# Design review: a minibinder for a Mycobacteriaceae oxidoreductase

The target is an oxidoreductase from Mycobacteriaceae.

Target sequence: MFVIRLSNGEEIAAADGDELTINQETGVLTVSRVDGFEETTVHYSPSAWQSVTHRRRGVGVRPSLVSTAK

Starting binder sequence: MKKKKKKFFFVFNPSKSGSGSDAEAFAKAIVSFAKGMKKEPLKAFIDDFRAFLEANGASPPLLAAYDELERIYESKK

All structures and binding outcomes here are computed predictions, not experimental measurements.

## 1. F12→S, N13→E, D22→G and A25→G

Binder F12 rests on target S45, N13 hydrogen-bonds to target S47, D22 bonds to both serines, and A25 touches target T26 and P46. Replacing all four ranks far worse than the start, which remains the working design.

The candidate has no reliable placement on the target. Losing the D22 hydrogen bonds and putting two flexible glycines into the first helix are plausible causes, though neither is isolated.

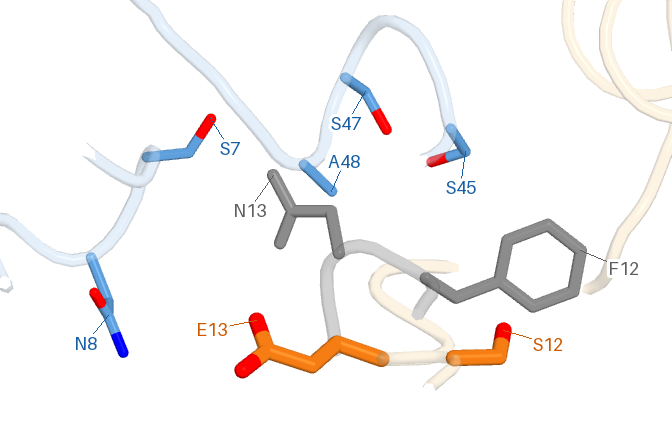
N13→E and F12→S overlaid on the earlier pose, with old side chains gray, new ones orange, and target residues including S45, S47 and A48 blue. Each close-up shows one of several predicted models, with close polar atoms joined by dashes; the text goes by what most predictions agree on, which may be fewer bonds.

## 2. K4→P and F8→W

Binder K4, just before the strand, lies against target F37, while F8, within it, lies against target T41. The pair is predicted to diminish binding and is dropped.

P4 and W8 keep the same partners, but binder D22 no longer packs against target S47. A stiffer backbone or bulkier ring may shift how the binder sits.

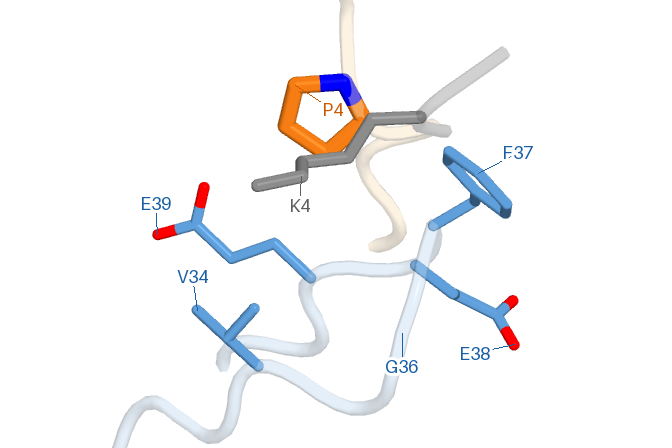
K4→P beside target F37, E38 and E39.

## 3. A29→G

In the binder's first helix, A29 presses against target T26 and V28. Glycine is predicted to boost binding, and G29 enters the working design.

G29 only grazes target N23, T26 and V28, while binder F45, in the second helix, gains contact with target H43. Removing the methyl group may let the helices settle more favorably against the target, outweighing glycine's usual cost to a helix.

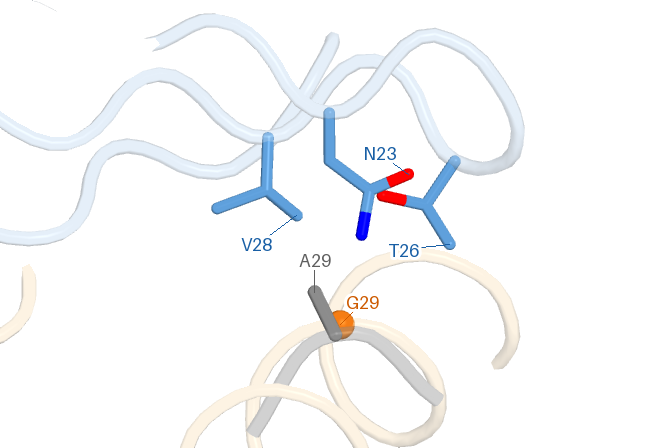
A29→G with target N23, T26 and V28.

## 4. K2→F and F10→Q

Binder K2 has no consistent partner, whereas F10, on the strand, sits against target H43. Together the mutations are predicted to be highly damaging, and neither is kept.

No dependable complex emerges. Trading the aromatic ring beside the histidine for a polar amide is the likelier cause, although K2→F may contribute.

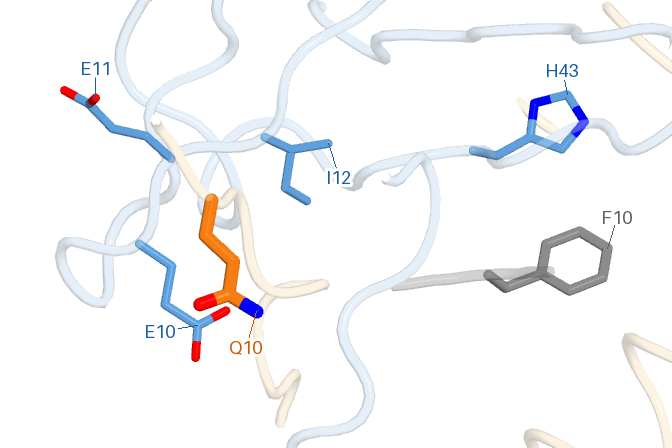
F10→Q overlaid on the earlier pose, with target E10, E11, I12 and H43.

## 5. F10→S and N56→Y

This candidate shrinks binder F10, the neighbor of target H43, and enlarges N56, a second-helix residue without a steady target contact. It ranks far below the working design and is discarded.

Its binding mode is uncertain. Two different polar replacements now suggest that the F10 ring matters, though each comes with a second mutation.

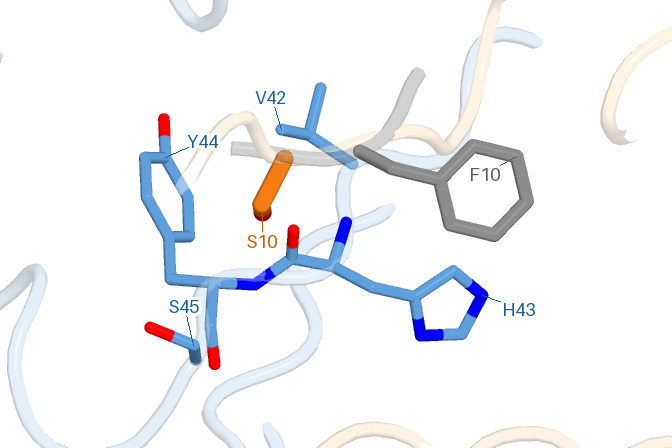
F10→S overlaid on the earlier pose, near target V42, H43 and Y44.

## 6. K5→R, K7→M, G29→P and N56→Q

Binder K5 and K7 pair through their backbones with target F37, E39 and T41, and K7 also touches target E38. G29 skims target N23, T26 and V28, while N56 has no regular partner. The combination is predicted to be strongly deleterious and is set aside.

The binder cannot be placed with confidence. Proline lacks a backbone amide hydrogen and may distort the first helix; losing the charge at position 7 could also matter.

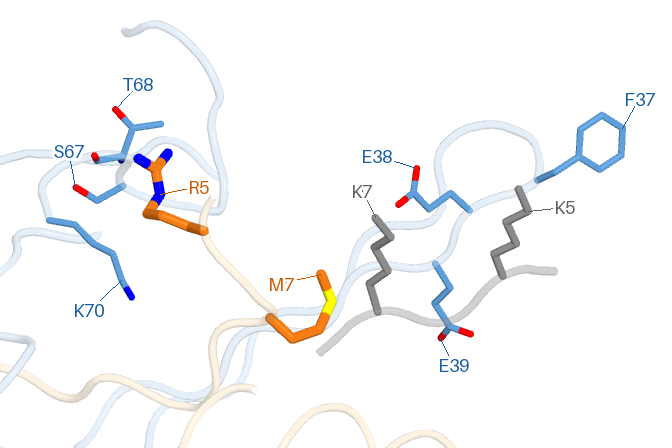
K7→M and K5→R overlaid on the earlier pose, near target F37, E38 and E39.

## 7. F45→R

Binder F45 reaches from the second helix to target H43. Arginine alone is predicted to diminish binding sharply, so the working design is unchanged.

There is no trustworthy pose to inspect. A charged group probably suits this spot poorly, since the binder otherwise surrounds the histidine with nonpolar rings. It could also disturb the binder's own core.

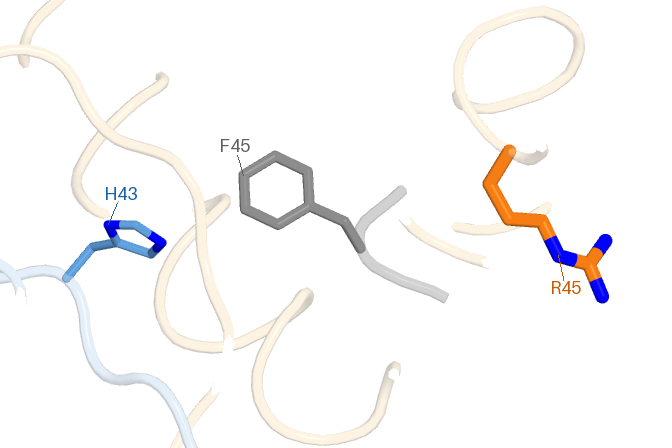
F45→R overlaid on the earlier pose, with target H43.

## 8. N13→Y, D22→W, G29→W and F33→T

Binder N13 hydrogen-bonds to target S47, and D22 to target S45 and S47. G29 brushes target N23, T26 and V28, and F33 meets target H43. The candidate ranks much worse and is not carried forward.

Its position on the target is unresolved. Three large aromatics may crowd closely fitting surfaces, while threonine removes a ring beside target H43. No single mutation can be blamed.

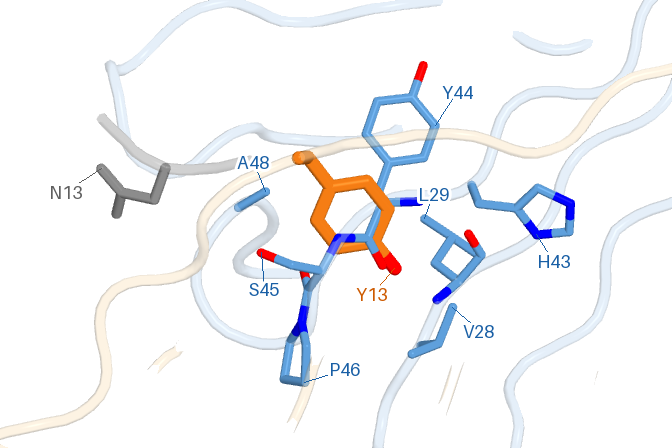
N13→Y overlaid on the earlier pose, with target Y44, S45, P46 and A48.

## 9. A25→N

In the working design, binder A25 touches target P46 from the first helix. Asparagine is predicted to be neutral, and alanine stays.

N25 contacts target T26 as well as P46. The position appears to have room for a modest polar side chain, but the added contact brings no evident advantage.

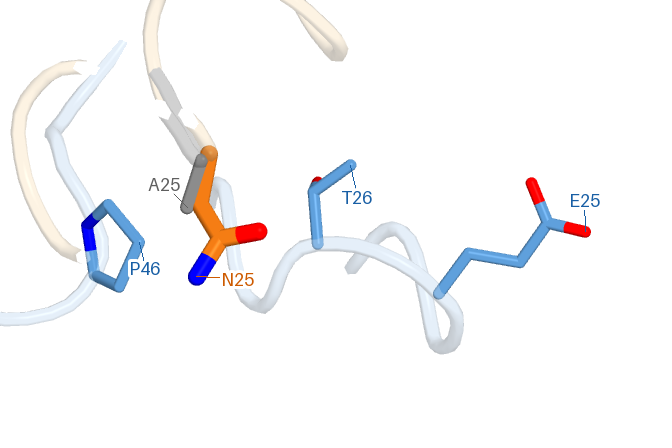
A25→N with target E25, T26 and P46.

## 10. K2→S and F45→M

Binder K2 makes no lasting target contact, and F45 leans on target H43. This pair is predicted to be beneficial, and both mutations join the working design.

S2 also lacks a partner, and M45 only brushes target H43, but binder F33 gains contact with target T30. Flexible methionine may preserve the nonpolar environment, unlike arginine, while letting F33 settle. Its effect cannot be separated from that of K2→S.

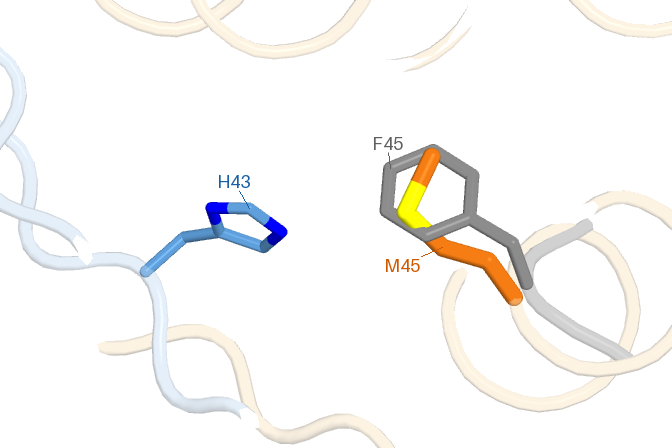
F45→M beside target H43.

## 11. K16→L and A25→S

Binder K16, in a loop, touches target S47, while A25 now meets target T26 and P46. The mutations are predicted to be tolerated, ranking about level with the working design, which stays as it is.

L16 scarcely reaches target S47, and S25 retains both partners. This suggests that the lysine contact matters little and that position 25 again accepts a small polar group.

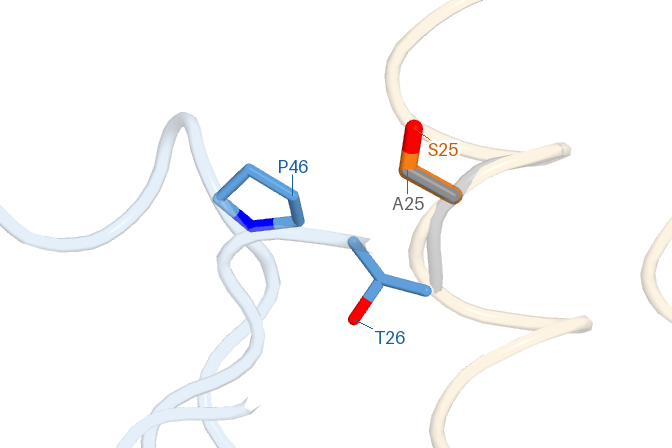
A25→S with target T26 and P46.

## 12. F8→L

On the binder's strand, F8 lies against target T41. Leucine ranks far worse, so phenylalanine is retained.

No convincing bound arrangement is found. Because leucine is also nonpolar, hydrophobicity alone seems insufficient. The flat ring may cover the threonine better or give the strand more support.

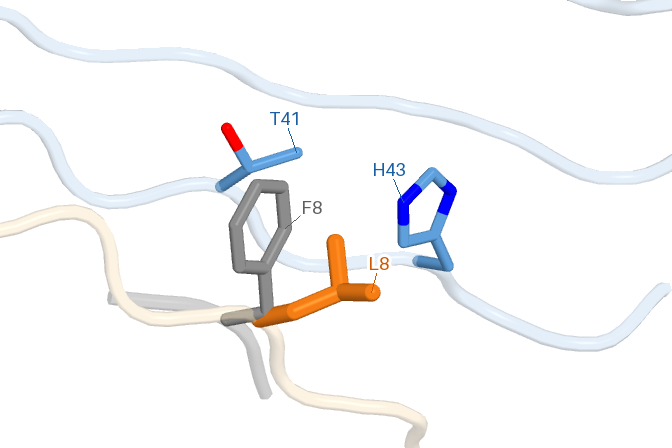
F8→L with target T41 and H43.

## 13. K5→F, K16→R, D22→E and M45→L

Binder K5 makes backbone hydrogen bonds with target F37 and E39, and K16 touches target S47. D22 bonds to target S45 and S47, and M45 lightly contacts target H43. The set is predicted to be severely damaging and is dropped.

The new contacts cannot be read reliably. Glutamate keeps the charge of D22, but its extra carbon may misalign the bonds to the serines. Any of the other three mutations could also be responsible.

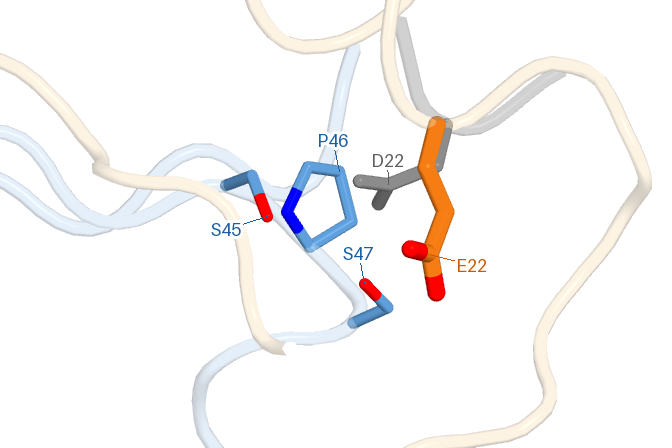
D22→E overlaid on the earlier pose, with target S45, P46 and S47.

## 14. K7→E

The backbone of binder K7 hydrogen-bonds to target E39 and T41. Reversing its charge is predicted to diminish binding greatly, and the mutation is not adopted.

The pose becomes uncertain, even though glutamate could in principle make the same backbone bonds. Repulsion from nearby target E38 and E39 is a likely explanation.

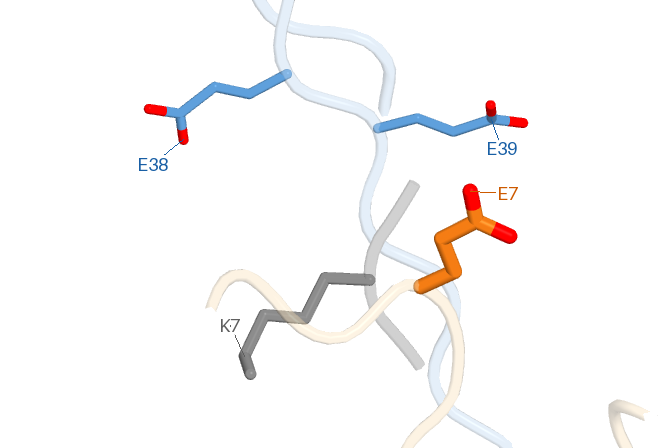
K7→E beside target E38 and E39.

## 15. K6→R, K7→R, F12→M and N13→L

Binder K6 forms a salt bridge with target E39, and K7 pairs with the backbone of target E39 and T41. F12 grazes target S45 and A48, while N13 hydrogen-bonds to the backbone of target S47. The combination is predicted to be advantageous and becomes the working design.

R6, R7 and M12 reproduce their predecessors' contacts. L13 gives up the hydrogen bond and instead nestles against target S7, N8 and A48. That new packing may explain the gain, with the arginines preserving positive charge near the target's glutamates, but no mutation is tested alone.

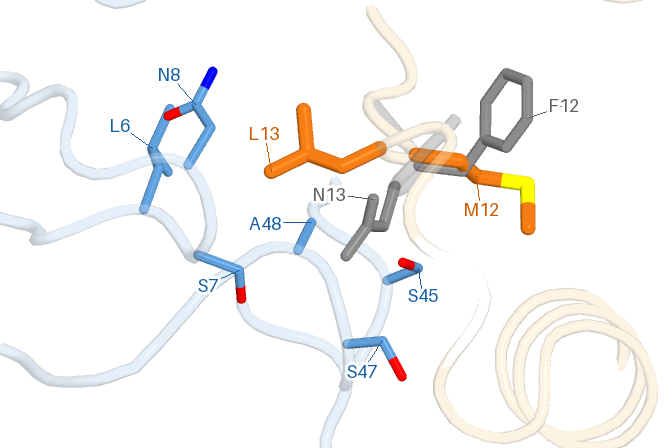
N13→L and F12→M with target S7, N8, S45, S47 and A48.

## 16. F8→R and A25→R

Binder F8 contacts target T41, and A25 contacts target P46. With arginine at both positions, the candidate ranks far worse and is rejected.

Both contacts persist, and R8 adds packing and a hydrogen bond with target H43. Binder M12 gains firmer contact with target S45, while binder F9 loses target V66. These contacts do not readily explain so large a drop, although the F8→L result points to the missing ring.

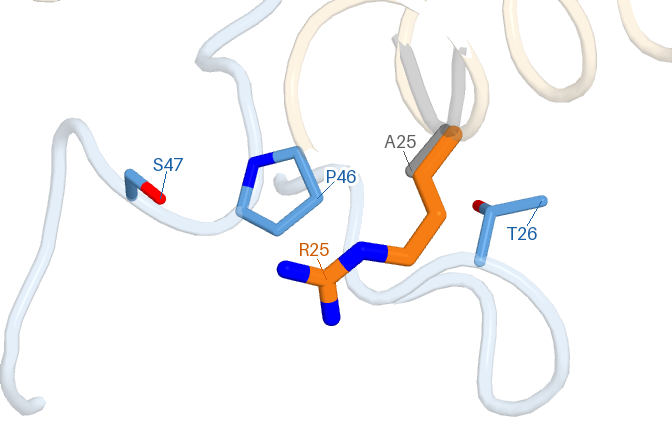
A25→R with target T26, P46 and S47.

## The final design and what the predictions favor

Candidate 15 is the best overall and ranks far better than the start, with a confidently predicted interface. It carries K2→S, K6→R, K7→R, F12→M, N13→L, A29→G and F45→M.

Final binder sequence: MSKKKRRFFFVMLPSKSGSGSDAEAFAKGIVSFAKGMKKEPLKAMIDDFRAFLEANGASPPLLAAYDELERIYESKK

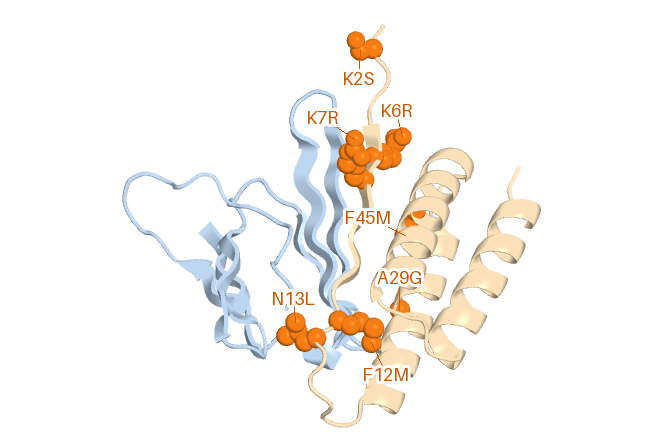
The final complex, with the target pale blue, the binder pale orange, and side chains that differ from the start as orange spheres.

The predictions favor a binder strand whose residues 5, 7, 9 and 11 pair with the backbone of target F37, E39, T41, H43 and S45. Lysine or arginine suits binder positions 6 and 7, near target E38 and E39. Phenylalanine is preferred at position 8, against target T41, and F9 covers target T40, V42 and V66.

Around target H43, the favored surface is nonpolar: binder F10, F26 and F33, with methionine nearby at 45. The best design also has aspartate at 22 bonding to target S45 and S47, leucine at 13 against target S7, N8 and A48, and glycine at 29. Position 25 accepts alanine, serine or asparagine. Binder F9, V11 and F26 are never mutated, so their importance is inferred from contacts alone.

The clearest things to avoid are glutamate at binder position 7, leucine at 8 and arginine at 45. Combined mutations also argue, less firmly, against other replacements for F8, polar residues at 10, any change to D22, and proline or bulk at 29.